Design review of a nanobody against Helicobacter CutA

The target is the divalent-cation tolerance protein CutA from Helicobacter: MLVLLQTTNNNKEELLNISNMLLEKRLIACAQIHKVKSAYIWLDEIIKEKEFLLNCKTDSKNLKKIYKIIRKKHSYNIPEFITIKLKNVSKPYKKWLLQSCKNKYAQRF

The starting nanobody, numbered sequentially rather than by an antibody scheme, is: QVQLVESGGGLVQAGGSLRLACIASGRSISDFAMAWFRQAPGKEREFVAAINWIDGATYYGESVKGRFTISRDNAKNTVYLQMNRLKPEDTAVYFCAALSGLKLNKYAPSSYQFWGQGTQVTVSS

Here is the predicted structure of the unmutated complex.
Amino acid sequence: MLVLLQTTNNNKEELLNISNMLLEKRLIACAQIHKVKSAYIWLDEIIKEKEFLLNCKTDSKNLKKIYKIIRKKHSYNIPEFITIKLKNVSKPYKKWLLQSCKNKYAQRF
Amino acid sequence: QVQLVESGGGLVQAGGSLRLACIASGRSISDFAMAWFRQAPGKEREFVAAINWIDGATYYGESVKGRFTISRDNAKNTVYLQMNRLKPEDTAVYFCAALSGLKLNKYAPSSYQFWGQGTQVTVSS
């Protein structure tokens, strides 16, 4: 099942490092990062700040491995880790996505 | 708004163990991420361990992973650091710290709002 995984950080370089690690391990097929303005409730106050949003497209089978990495590498006290199911994905894009996020094991001989 | 007092430091031989305690007053530790940091002379304050208040998840610095264990006892309002297989390079002042905030860096000393006075740990070879 294909999903869009989202997380945020106020440190762009941290998200770049996380996304590069996930791509190198073939745990995600692609990553997109863009600026966002965030607002949230903390201790009965509305907190506003600028952040970066990381979107990753992947197979839901990889989510446990991805969460283990994000839990460690993401600096936030409580990092965002949410997924959105992809209901309709064009056939050529779906095929590429699934092929690109297959977990690679030891070199074949 | 929360006060932290460390205890349990001292002199120990390499390979030995110590248990540090951090007693909180004024507020419950269940409201904070709690952490231990250490500082050796002439060095910057280094992250040692943290425990999250929501799910109890623990995080460790690479140099102490597998040797140190952070835990909490909410009834005693106390956080512990069990330090096993101590090495001379573990010699430092150990600080307890508390962090209130969702999107703050749990590994950075600058994120923590409340600090104890520190307790000296000396590991002799």
């Amino acid at each position: 099942m294909l999903v869009l995984l989202q997380t945020t950080n106020n440190n762009k370089e941290e998200l770049l490092n996380i996304s590069n690690m996930l791509l190198e391990k073939r745990l995600i097929a692609c990553a997109q990062i863009h600026k966002v303005k965030s607002a949230y409730i903390w201790l009965d106050e509305i907190i506003k700040e600028k952040e970066f949003l990381l979107n990753c497209k992947t197979d839901s089978k990889n989510l446990k491995k991805i969460y283990k990495i994000i839990r460690k590498k993401h600096s936030y006290n409580i990092p965002e880790f949410i997924t959105i199911k992809l209901k309709n994905v064009s056939k050529p894009y779906k095929k590429w996505l699934l092929q690109s996020c297959k977990n690679k094991y030891a070199q074949r001989f | 708004q929360v006060q932290l007092v460390e205890s349990g430091g001292g002199l120990v031989q390499a390979g030995g163990s110590l248990r540090l305690a951090c007693i909180a007053s004024g507020r419950s530790i269940s409201d904070f991420a709690m952490a231990w940091f250490r500082q050796a002379p002439g060095k910057e304050r280094e992250f040692v361990a943290a425990i999250n208040w929501i799910d109890g998840a623990t995080y460790y610095g690479e140099s102490v992973k597998g040797r140190f264990t952070i835990s909490r006892d909410n009834a005693k309002n106390t956080v512990y650091l069990q330090m096993n297989r101590l090495k001379p390079e573990d010699t430092a002042v150990y600080f307890c710290a508390a962090l209130s905030g969702l999107k703050l860096n749990k590994y950075a000393p600058s994120s923590y709002q409340f600090w104890g006075q520190g307790t000296q740990v000396t590991v002799s070879s």

All structures and binding outcomes here are computed predictions, not measurements.

The first mutant is K103N/K106R, and its predicted affinity is far worse than that of the starting design, which remains the template. In the template's CDR3, K103 lies against target Y40, E51 and Y76 and forms a salt bridge with E51, while K106 hydrogen bonds to the target backbone from H74 to Y76. The mutant cannot be placed reliably. Asparagine gives up charge and reach, and arginine may fit the backbone site poorly, but the two effects cannot be separated.

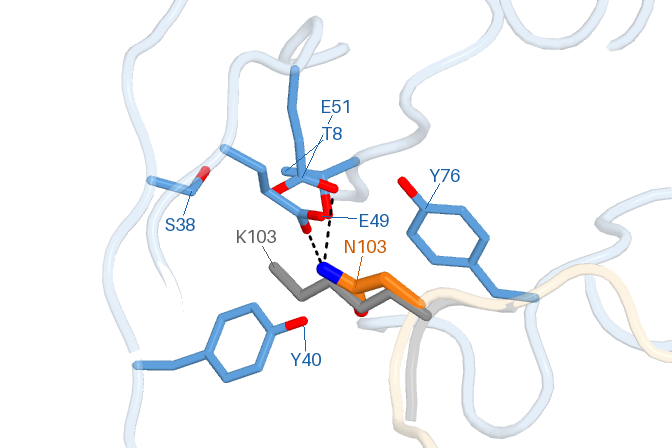
K103N is shown with target Y40, E49, E51 and Y76, with the old side chain gray, the new one orange and the target residues blue. Dashes in these pictures mark polar contacts in a single prediction; the text follows the consensus of the predictions, so the two can differ.

The W53L mutant is predicted to bind about as well as the template and is not kept. In CDR2, W53 rests on target W42, N77 and I78. Leucine only grazes the last two, while binder L99 gains contact with target N77. The large ring therefore seems dispensable.

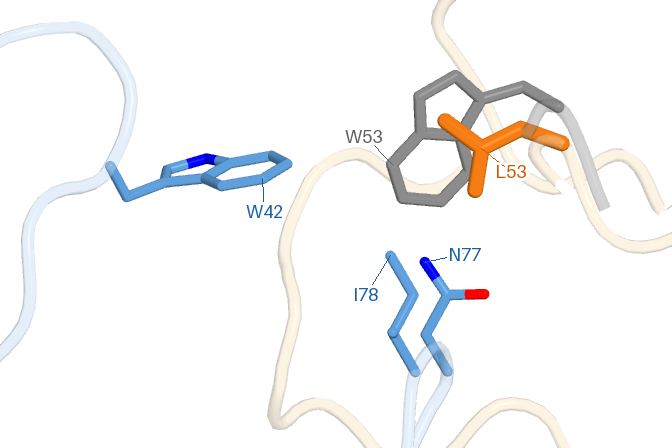
W53L is shown with target W42, N77 and I78.

With K103L/L104H, the binder is expected to bind less tightly, so the template stands. No dependable complex emerges. Leucine cannot keep the salt bridge to target E51, which is a plausible cost. Binder L104 bonds to target N77 through its backbone, so the contacts say little about histidine there.

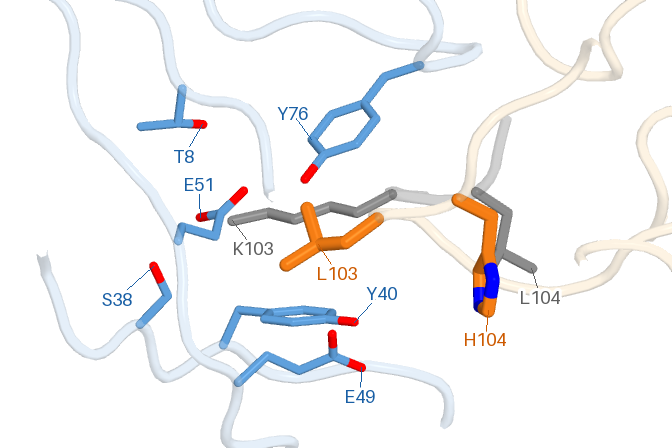
K103L/L104H is shown with target Y40, E49, E51 and Y76.

The binder with L102W falls far short of the template in the prediction. Binder L102 sits against target Y40, W42 and I78 while its backbone pairs with those of N77 and I78. The mutant has no convincing placement, perhaps because tryptophan is too bulky to fit while that pairing holds.

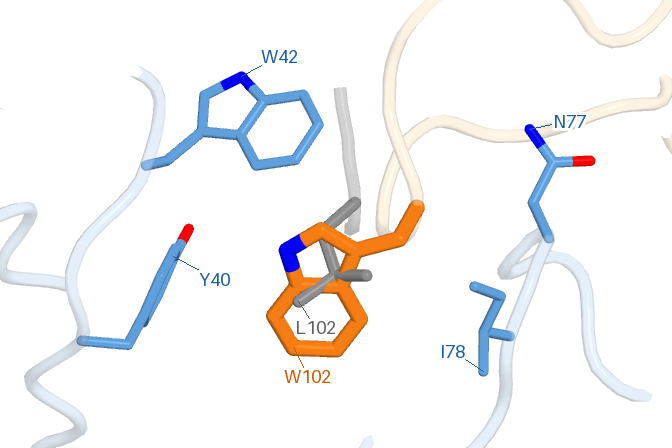
L102W is shown with target Y40, W42, N77 and I78.

For A33N/K103R, binding is expected to fall, and neither mutation is kept. A33, in CDR1, only brushes target N77 in the template. Arginine preserves the charge at binder position 103 but changes the shape of the tip. The mutant's position on the target is uncertain, and either mutation could be responsible.

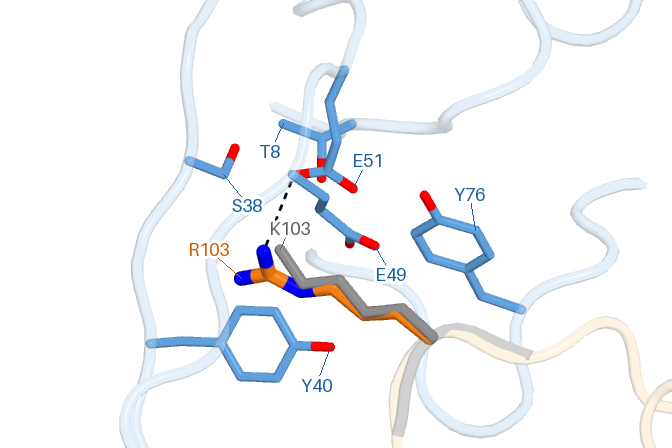
K103R is shown with target Y40, E49, E51 and Y76.

Next is A33I/T58I, whose predicted affinity is worse, leaving the template unchanged. Binder I33 and L99 now meet target N77, but binder W53 loses its packing against target W42 and N77. Binder position 58 makes no lasting contact with either side chain. The exchange of contacts may be unfavorable, or T58I may act indirectly through CDR2.

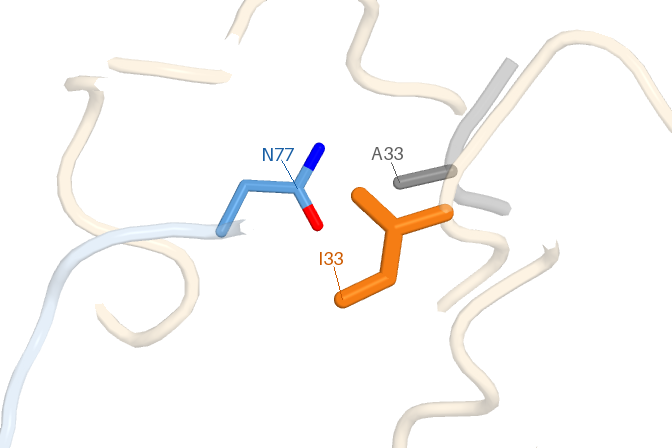
A33I is shown with target N77.

The Y59P/N105A mutant is predicted to bind far worse and is set aside. In the template, binder Y59 lightly touches target R71, and binder N105 lies against target S75. The mutant yields no trustworthy arrangement. Proline may distort the backbone at the end of CDR2, and alanine may give up packing, but neither is tested alone.

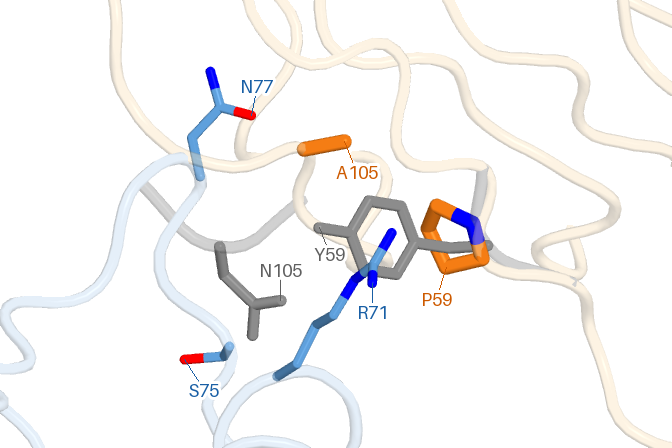
Y59P/N105A is laid onto the earlier design's pose, with target R71, S75 and N77.

With A33L/W53S, the binder is expected to bind more tightly, and this mutant becomes the template. Binder L33 and L99 both gain packing against target N77. Binder S53 makes no steady contact, N52 loses its hydrogen bond to the target N77 backbone, and I54 leaves target I78. Closer packing around N77 may outweigh these losses. However, the earlier mutant with I33 gains similar contacts and fares worse, so side-chain shape or the accompanying mutation probably matters.

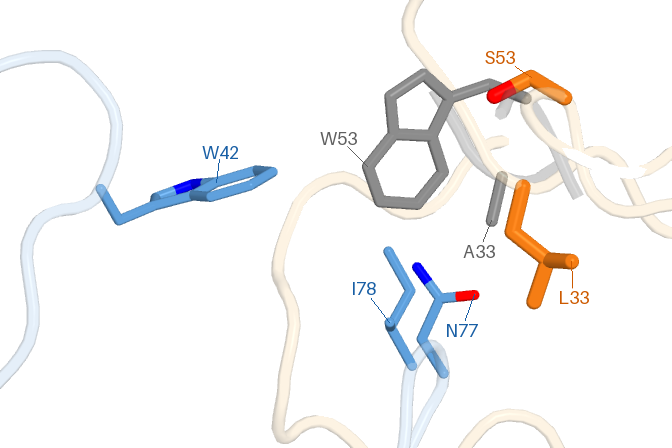
A33L/W53S is shown with target W42, N77 and I78.

The binder with A57F is predicted to outbind the template and replaces it. Where alanine scarcely reaches target R71, phenylalanine lies against both R71 and K72 on a target helix. Binder D55 also gains a salt bridge with target R71, and binder Y59 meets target K72. Arginine and lysine have long nonpolar stems that suit an aromatic ring, and covering them probably helps seat the rest of CDR2.

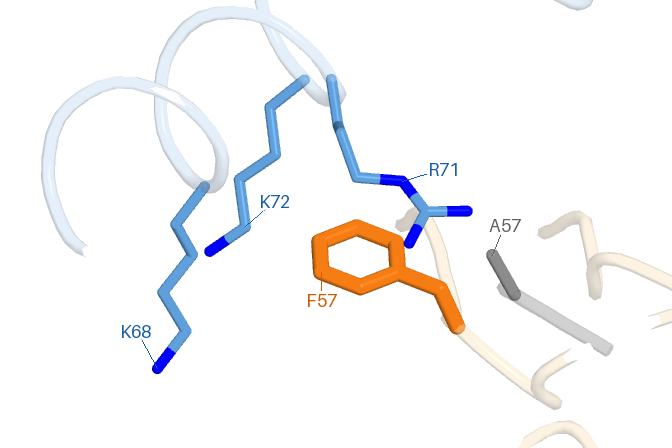
A57F is shown with target K68, R71 and K72.

For F57G/K103R, binding is expected to fall steeply, so the template stays. Glycine leaves only a glancing contact with target R71, and the helix contacts of binder D55 and Y59 disappear. Binder R103 keeps the lysine's partners, including salt bridges that in this template reach both E49 and E51 of the target. The contacts point toward the missing ring, though arginine may contribute.

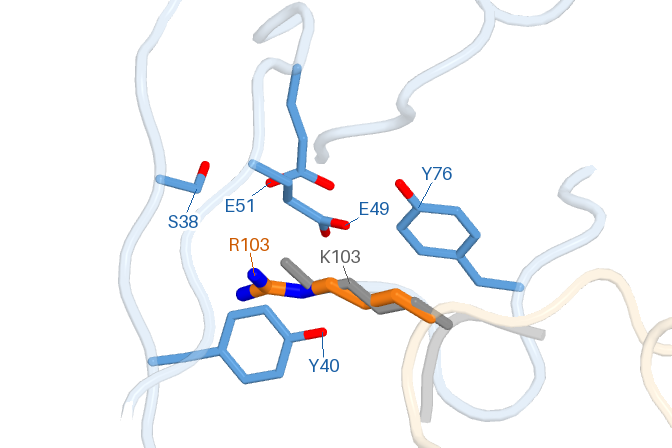
K103R, from F57G/K103R, is shown with target Y40, E49, E51 and Y76.

With K103R alone, predicted affinity worsens, and lysine is retained. Arginine again touches target Y40 and Y76 and pairs with both glutamates, while binder Y59 loses contact with target K72. The local contacts do not explain the decline, but positive charge alone seems insufficient. The larger drop in the previous mutant suggests that F57G has its own cost.

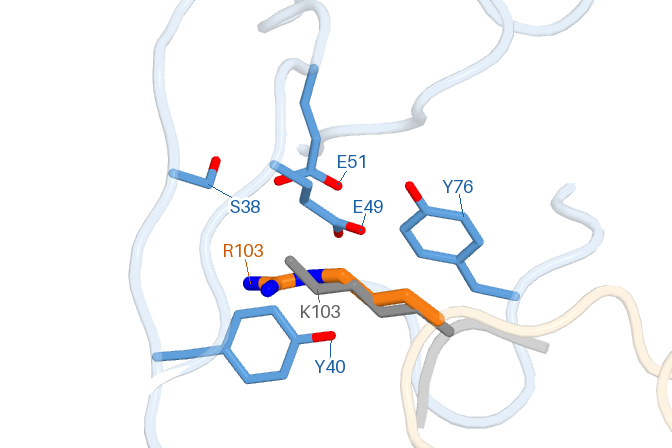
K103R is shown with target S38, Y40, E49, E51 and Y76.

The G101A/Y107F mutant is predicted to bind far worse and is dropped. In the template, the binder G101 backbone hydrogen bonds to target N77, and binder Y107 bonds to the backbone of target K72. The mutant has no reliable docking position. Phenylalanine lacks the hydroxyl for the latter bond, a plausible cause, although an effect of alanine cannot be excluded.

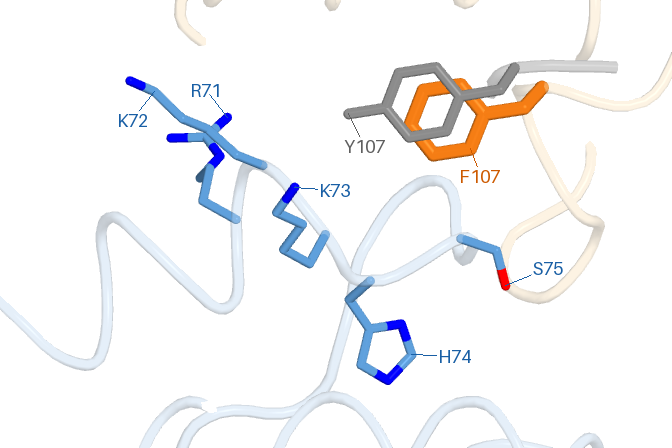
Y107F is shown with target R71, K72, H74 and S75.

With G101L, the binder is expected to bind about as tightly, and the template is unchanged. Leucine keeps the backbone bond to target N77 and adds contact with target W42. Binder K103 trades packing on target E51 for W42, and binder K106 reaches target N77. Glycine is apparently not essential here, but the added contacts bring no clear benefit.

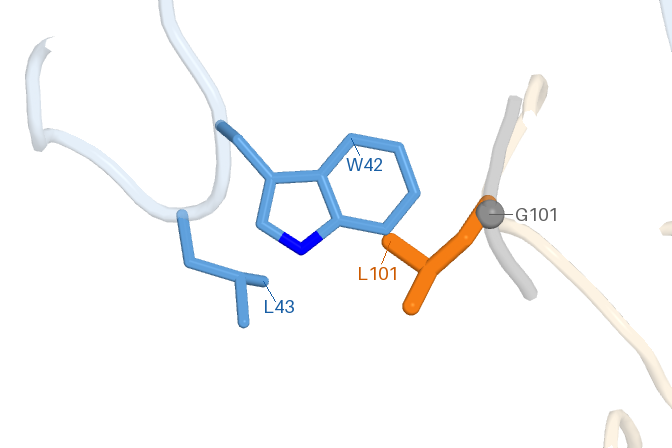
G101L is shown with target W42 and L43.

The binder with G101L/K103F is predicted to underperform the template by a wide margin and cannot be positioned with confidence. Since G101L alone is tolerated, K103F is the likely cause. Phenylalanine might suit the target's tyrosines, but it offers no charge to target E49 and E51.

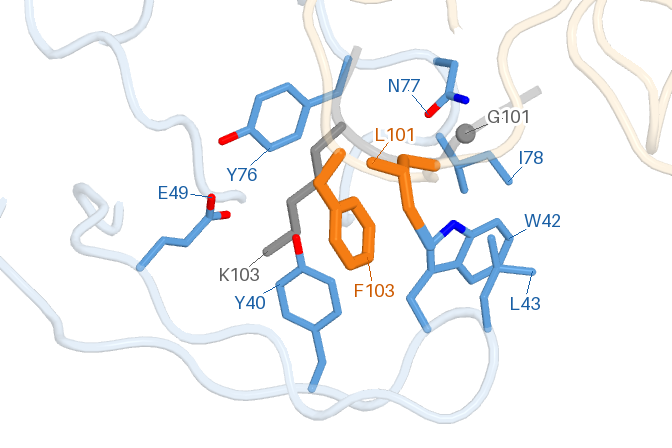
G101L/K103F is shown with target Y40, W42, E49 and Y76.

For L102I, binding is expected to hold roughly level, and the mutation is not adopted. Isoleucine loses the leucine's contact with target W42 but still touches I78 and keeps the backbone bonds to N77 and I78. This suggests that the main chain matters more here than reaching W42.

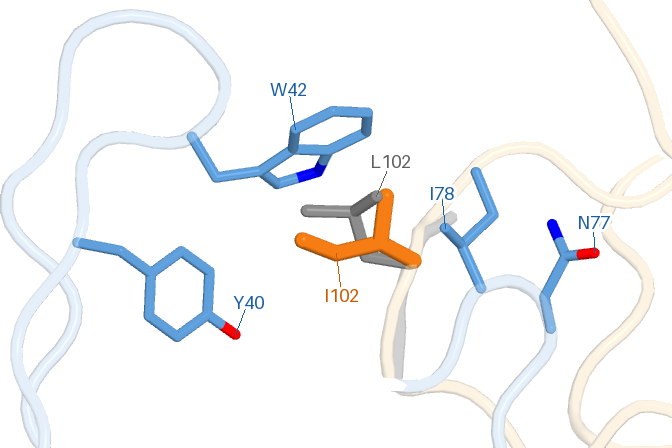
L102I is shown with target Y40, W42, N77 and I78.

With N52Q/L102A, predicted affinity improves, and both mutations are carried forward. Binder N52 only skims target R71, whereas the longer Q52 hydrogen bonds to target N77. Binder A102 gives up target W42 but preserves the backbone pairing and the contact with I78, and binder K106 gains packing on target N77. The new bond may drive the gain, or the smaller side chain may let CDR3 settle, but neither mutation is isolated.

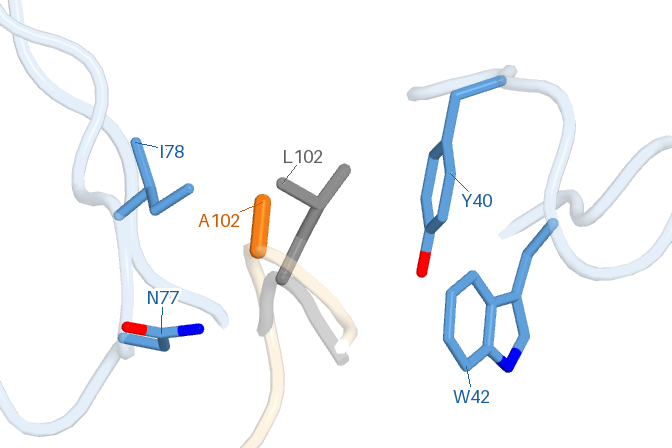
L102A is shown with target Y40, W42, N77 and I78.

The best design overall carries A33L/N52Q/W53S/A57F/L102A, has a confidently modelled interface and is predicted to bind far better than the start. Its sequence is: QVQLVESGGGLVQAGGSLRLACIASGRSISDFLMAWFRQAPGKEREFVAAIQSIDGFTYYGESVKGRFTISRDNAKNTVYLQMNRLKPEDTAVYFCAALSGAKLNKYAPSSYQFWGQGTQVTVSS

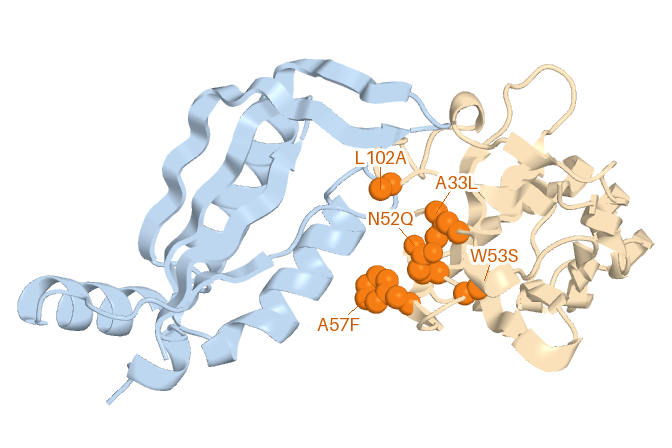
The final complex is shown with the target pale blue, the binder pale orange and the side chains that differ from the start as orange spheres.

The predictions favor a binder that follows the target loop from H74 to I78 with backbone hydrogen bonds and surrounds N77. Binder positions 101 to 107 carry this core, with L33, Q52 and L99 also meeting target N77. Glycine or leucine serves at binder position 101, and alanine, leucine or isoleucine at 102, while 53 needs no large ring. The support for L33, Q52, S53 and A102 comes only from paired mutations.

Beyond that loop, the predictions favor lysine at binder position 103, facing target Y40, Y76 and E51, and phenylalanine at 57 against the helix bearing target K68, R71 and K72, backed by binder D55 and Y59. They disfavor tryptophan at 102, removal of the ring at 57 and every tested mutant that replaces K103, even with arginine. Binder Y59, N105, K106 and Y107 are prudent to keep, since the mutants that alter them are predicted to bind far worse, although each of those carries a second mutation.